The surface this nanobody covered was a composite one: a loop near the target's N terminus, a small patch of strand, and several helices, including the one at the C terminus. The target was the gamma interferon inducible lysosomal thiol reductase, GILT, from Agaricomycetes. All structures here were predicted, and the outcomes were computed from them rather than measured.

Target sequence: MYLPLLTLLFVLVSASPHVPLVDQTASDRTFDSRVPVQLGVMSKCPDALLCESTFNEVLGKVGDKMDLSLVYVAKFDESEPDFGGIICKHGAEECAGNVQQLCIAKYASPDQWWNFVQCQNFEGTAQIGKPSVALKCAEAAQIDWNASGAGQCAGEDGSGKEDEGVDLLRKSVRLAHDLEVTKSCTIIINSRRVCVHDGTWKECEGGHTVNDFVRQINDEYDRLNSFRG

Starting nanobody: EVQLLESGGGEVQPGGSLRLSCAASGFILGVQVMSWYRQAPGKQREWVSVIRLNFREEYAESVKGRFTISRDNAKNTLYLQMSSLRAEDTAVYYCVRLRGVGYPDNEDGVDYWGQGTLVTVKP

Numbering runs sequentially along each chain, not by an antibody scheme. Each substitution was made in the nanobody and judged against the reference, meaning the best design up to that point.

The first trial put glutamate in place of Arg99, a CDR3 residue that lay against target Leu224 and hydrogen-bonded through its backbone to Ser33. The variant came out behind the starting design in the prediction. It had no reliable placement on the target, so a dislike of the reversed charge is only an inference.

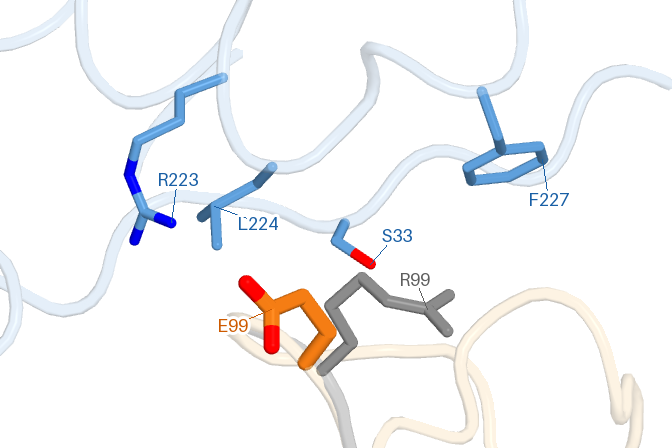
Glutamate (orange) in place of Arg99 (gray), with target Ser33, Arg223, Leu224 and Phe227 in blue. Dashes in these pictures mark polar contacts in a single prediction; some don't hold up in repeat predictions, and the text doesn't count them.

In CDR2, isoleucine was tried in place of Arg56, which hydrogen-bonded to the backbone of target Ala108. The prediction put this behind too. No dependable pose emerged, but a hydrocarbon side chain cannot donate a hydrogen bond, and that may have been the cost.

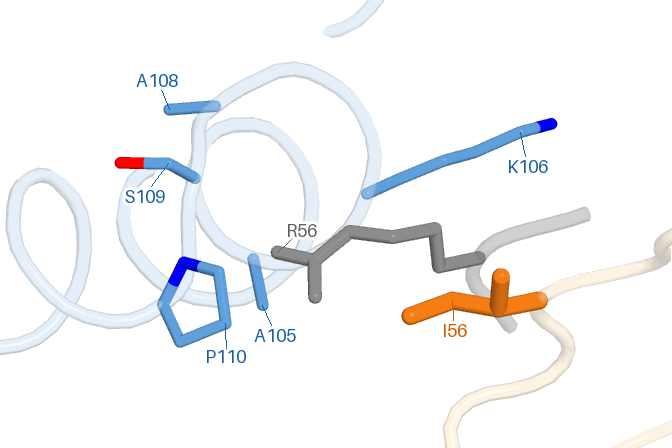
Isoleucine in place of Arg56, beside target Ala105, Lys106 and Ala108.

Next came serine in place of Val101 in CDR3. The valine rested on target Arg34, Pro36 and Asp67 and shared a main-chain hydrogen bond with Arg34. Serine came out far ahead in the prediction, and this design became the reference. It gave up Pro36, kept the other contacts and added a hydrogen bond to Asp67, while binder Phe55 picked up target Lys106. A hydroxyl probably made a better neighbour for the carboxylate than a methyl group had.

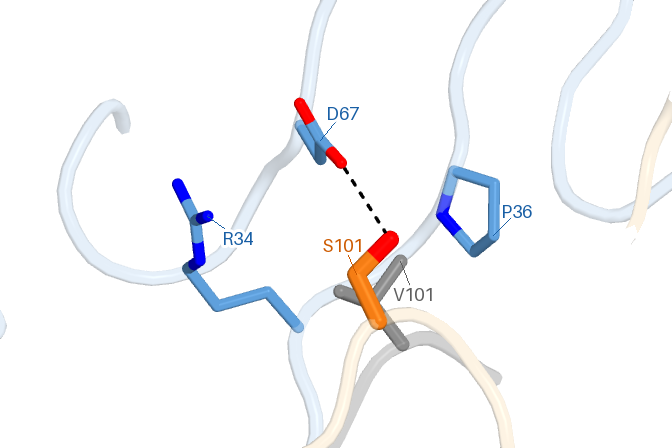
Serine in place of Val101, with target Arg34, Pro36 and Asp67.

One residue along, leucine went in place of Gly102, which only grazed target Ser33. This design fell behind the reference in the prediction. The leucine did reach target Phe31 and Asp32, so the contacts alone do not explain the result; the loop may have needed glycine's backbone freedom.

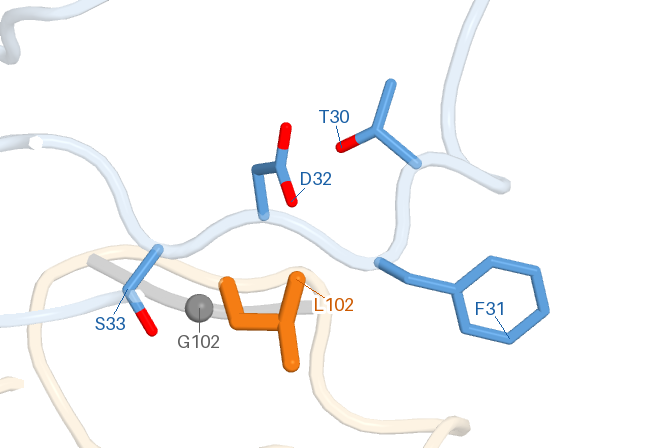
Leucine in place of Gly102, along the target loop from Thr30 to Ser33.

The fifth trial put asparagine in place of Gly109, a CDR3 position with no consistent contact with the target. It came out ahead in the prediction and was carried forward with Ser101. The new amide hydrogen-bonded to target Arg228, plausibly giving CDR3 another hold on the C-terminal helix.

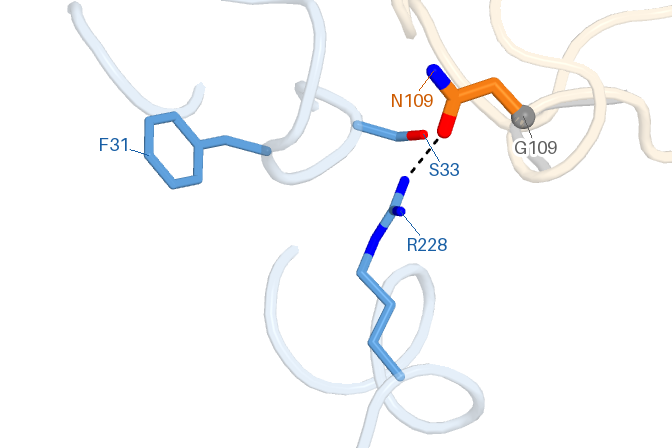
Asparagine in place of Gly109, with target Phe31, Ser33 and Arg228.

Tryptophan was then tried in place of Arg99, which in the new reference lay against target Leu224 and Phe227 and retained its backbone bond to Ser33. The prediction left the variant far behind. Tryptophan kept Ser33 and Phe227 but exchanged Leu224 for Arg228. Binder Leu53 also came off target Pro36, and binder Tyr103 off target Arg29. The rigid ring apparently could not stand in for a long, flexible, positively charged side chain.

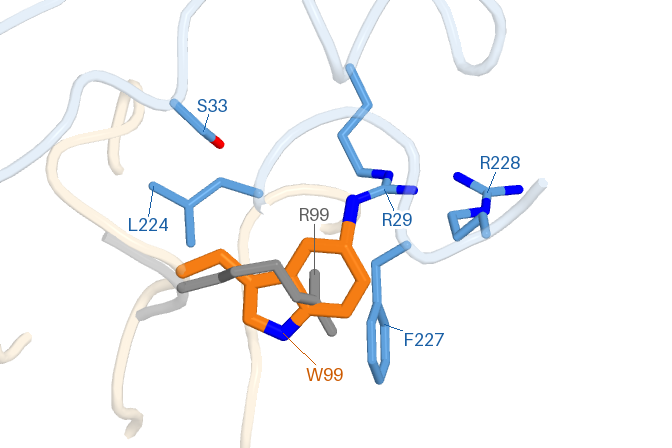
Tryptophan in place of Arg99, with target Ser33, Leu224, Phe227 and Arg228.

Isoleucine in place of Gly100 altered a residue that just brushed target Ser33, Arg34, Pro36 and Leu224. It came out far behind in the prediction. The complex could not be modelled with confidence, and the likeliest reading is that a branched side chain had no room so near the target.

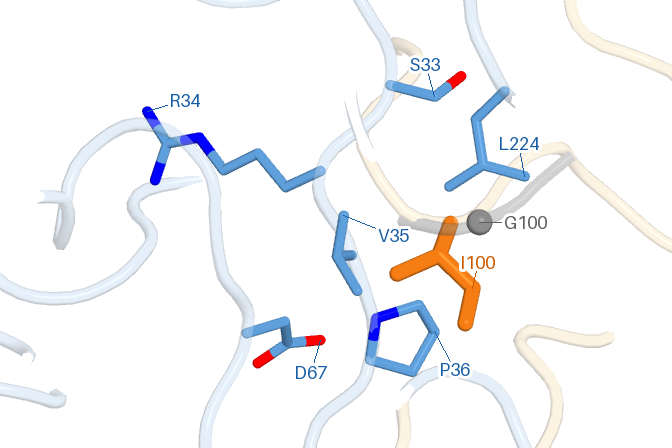
Isoleucine in place of Gly100, with the variant laid onto the reference pose near target Ser33, Arg34, Pro36 and Leu224.

Back in CDR2, glutamine went in place of Arg56, still bonded to the backbone of target Ala108. The two designs came out about level in the prediction, and the reference kept arginine. Glutamine hydrogen-bonded to the main chain of target Ala105, Lys106 and Ala108 and leaned on Lys106. Elsewhere, binder Glu58 formed a salt bridge with target Arg29, and binder Asp105 met target Thr30. Taken with the isoleucine result, this suggests that hydrogen bonding mattered more than charge at position 56.

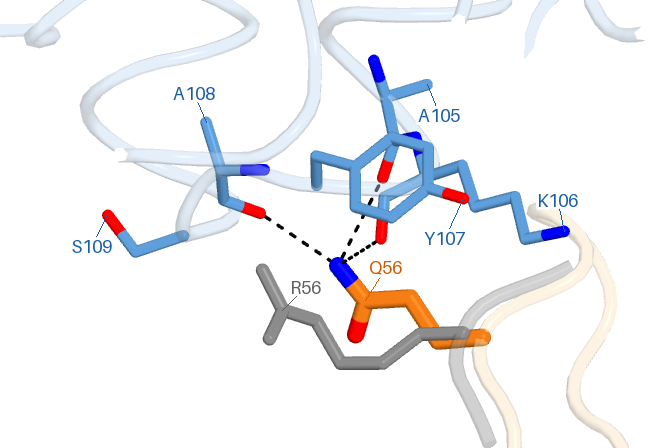
Glutamine in place of Arg56, beside target residues Ala105 to Ser109.

The ninth trial put aspartate in place of Arg99, the residue lying across target Leu224 and Phe227. This variant finished far behind in the prediction. Aspartate retained only the backbone bond to target Ser33, to which binder Ser101 and Gly102 now also bonded. Binder Ile28 shifted from target Leu179 to Asp178, and binder Ala74 left target Arg174. With glutamate and tryptophan also behind, arginine's reach and charge together seem to have suited this position.

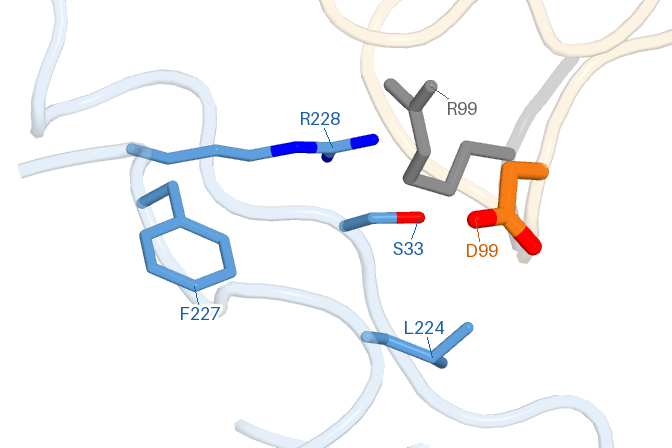
Aspartate in place of Arg99, with target Ser33, Leu224, Phe227 and Arg228.

Glutamate was tried in place of Phe55, whose ring sat among target Lys106, Leu168 and Lys171. The prediction showed little difference, and phenylalanine stayed. Glutamate held on to Leu168 alone, and framework Asn73 lost its hydrogen bond to the backbone of target Lys171. Perhaps a negative charge near the lysines offset the lost packing, although no salt bridge appeared.

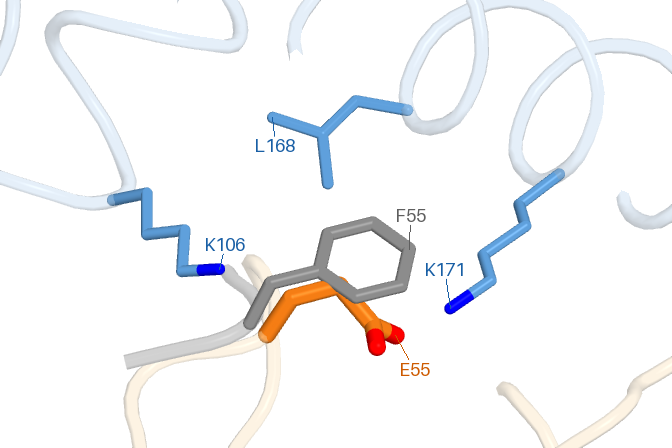
Glutamate in place of Phe55, with target Lys106, Leu168 and Lys171.

In CDR1, tyrosine went in place of Val31, which touched target Gln38, Leu175 and Leu179. It came out roughly even in the prediction and was not kept. The ring lay against target Leu179, Ile188 and Ser191; binder Gly30 and Leu53 gained contact with target Gln38, and binder Gln32 bonded to Ser191. However, binder Ile28, Asn54 and Glu57 lost contacts with target Leu179, Ala105 and Lys106, respectively. The gains and losses seem to have cancelled.

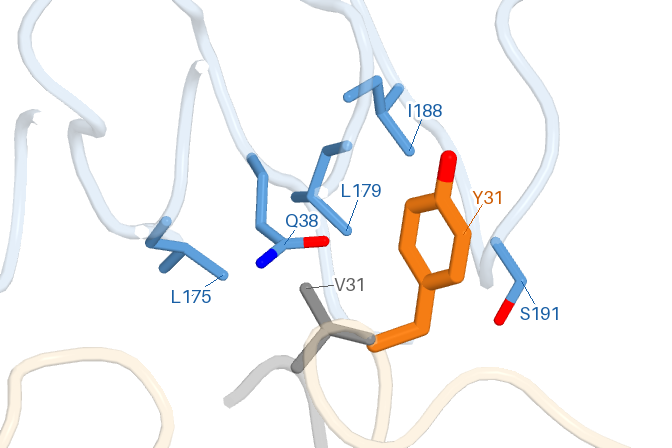
Tyrosine in place of Val31, with target Gln38, Leu175, Leu179, Ile188 and Ser191.

Alanine in place of Gly100 added a methyl group where CDR3 skimmed target Ser33, Arg34, Pro36 and Leu224. The design came out far behind in the prediction. Alanine pressed on Arg34 and binder Asp108 reached target Phe31, but binder Leu53 left target Pro36, and framework Arg71 and Asn73 lost their hydrogen bonds to target Lys171. Together with isoleucine, this points to a space or backbone conformation that tolerated little beyond glycine.

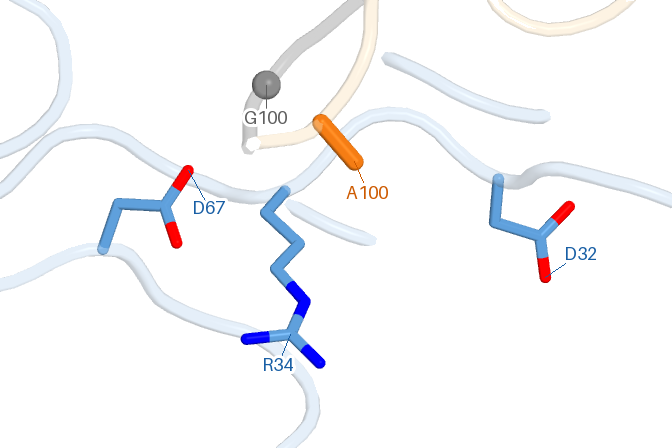
Alanine in place of Gly100, with the reference binder laid onto the new pose near target Asp32, Arg34 and Asp67.

Another CDR2 trial put tyrosine in place of Glu57, the salt-bridge partner of target Lys106. In the prediction it fell far behind. Tyrosine hardly reached the lysine, and the framework bonds to target Lys171 disappeared. New hydrogen bonds from binder Gln32, Arg56 and Asn109 to target Ser191, Ala105 and Ser33, respectively, did not compensate, suggesting that the charge pair helped seat this side of the nanobody.

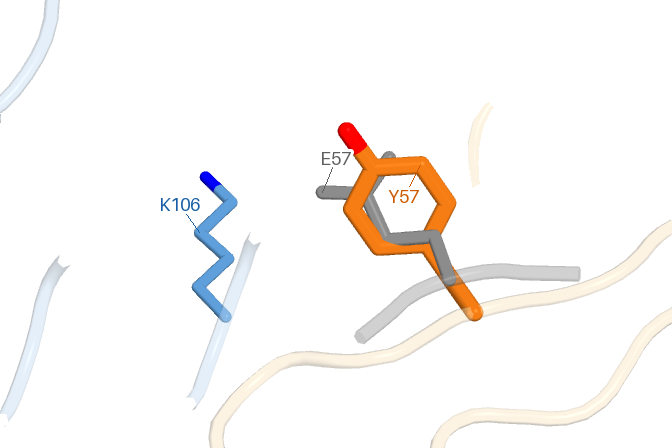
Tyrosine in place of Glu57, beside target Lys106.

Glutamine then went in place of Asn109, which hydrogen-bonded to target Arg228. The longer amide came out behind in the prediction. It bonded instead to the backbone of target Phe31, and binder Arg71 lost its bond to target Lys171. Since the functional group was unchanged, length probably decided which partner it found.

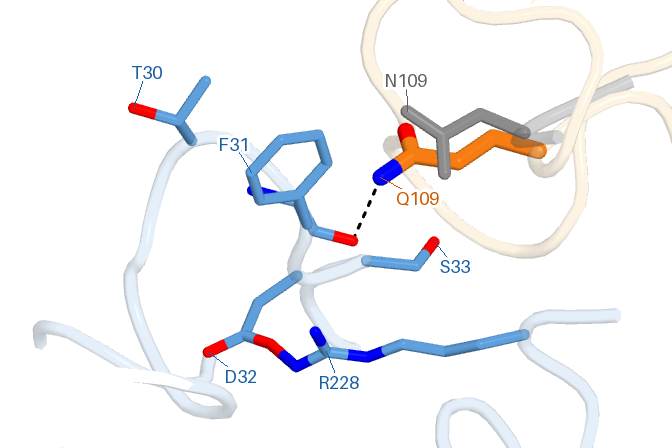
Glutamine in place of Asn109, with target Phe31, Ser33 and Arg228.

Alanine was tried in place of Val31, which sat against target Gln38, Leu175 and Leu179. The prediction put it ahead, and it became the reference. Alanine made only glancing contact with those residues and Ser191, but binder Ile28 gained target Asp178, binder Gln32 bonded to target Ser191, and binder Phe55 reached target Leu102. Binder Ala74 and Tyr103 let go of target Arg174 and Arg29, respectively. The smaller side chain may have let its neighbours settle without sacrificing the Glu57 salt bridge, as tyrosine at this position had done.

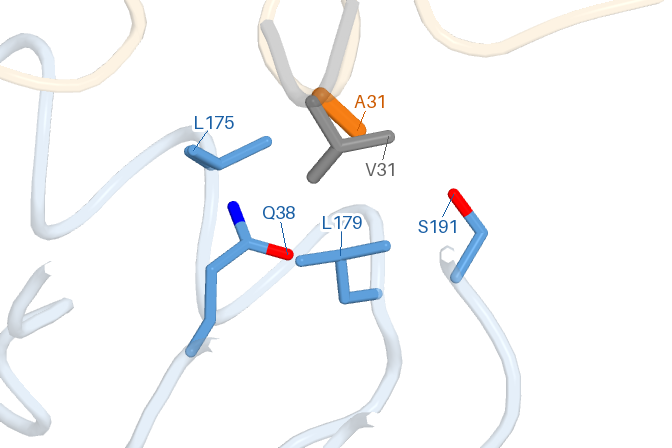
Alanine in place of Val31, with target Gln38, Leu175, Leu179 and Ser191.

That design was the best of the series, carrying alanine in place of Val31, serine in place of Val101 and asparagine in place of Gly109. It came out far ahead of the start in the prediction, with a confidently modelled interface.

Final nanobody: EVQLLESGGGEVQPGGSLRLSCAASGFILGAQVMSWYRQAPGKQREWVSVIRLNFREEYAESVKGRFTISRDNAKNTLYLQMSSLRAEDTAVYYCVRLRGSGYPDNEDNVDYWGQGTLVTVKP

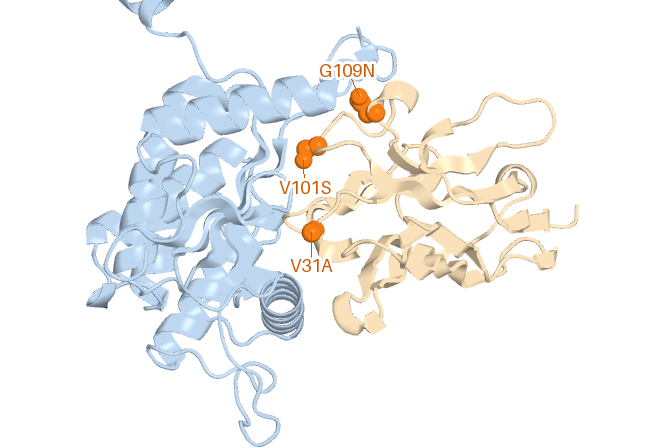
The final complex, with the target pale blue, the nanobody pale orange and the side chains that differ from the start as orange spheres.

Against this target, the predictions favored a CDR3 that linked the N-terminal loop to the C-terminal helix. That meant arginine at 99 against target Leu224 and Phe227, glycine at 100 and 102, a small hydroxyl side chain at 101 for target Asp67, and asparagine at 109 for target Arg228. In CDR2 they favored an acid at 57 opposite target Lys106 and a hydrogen-bond donor at 56, while 55 accepted phenylalanine or glutamate. In CDR1, alanine at 31 was preferred to valine or tyrosine.

The substitutions to avoid, as modelled, were an acid or a bulky ring at 99, added side chains at 100 or 102, a hydrophobic residue at 56, an aromatic at 57 and a longer amide at 109. Across these trials, predicted binding gained more from small, well-placed side chains than from extra bulk.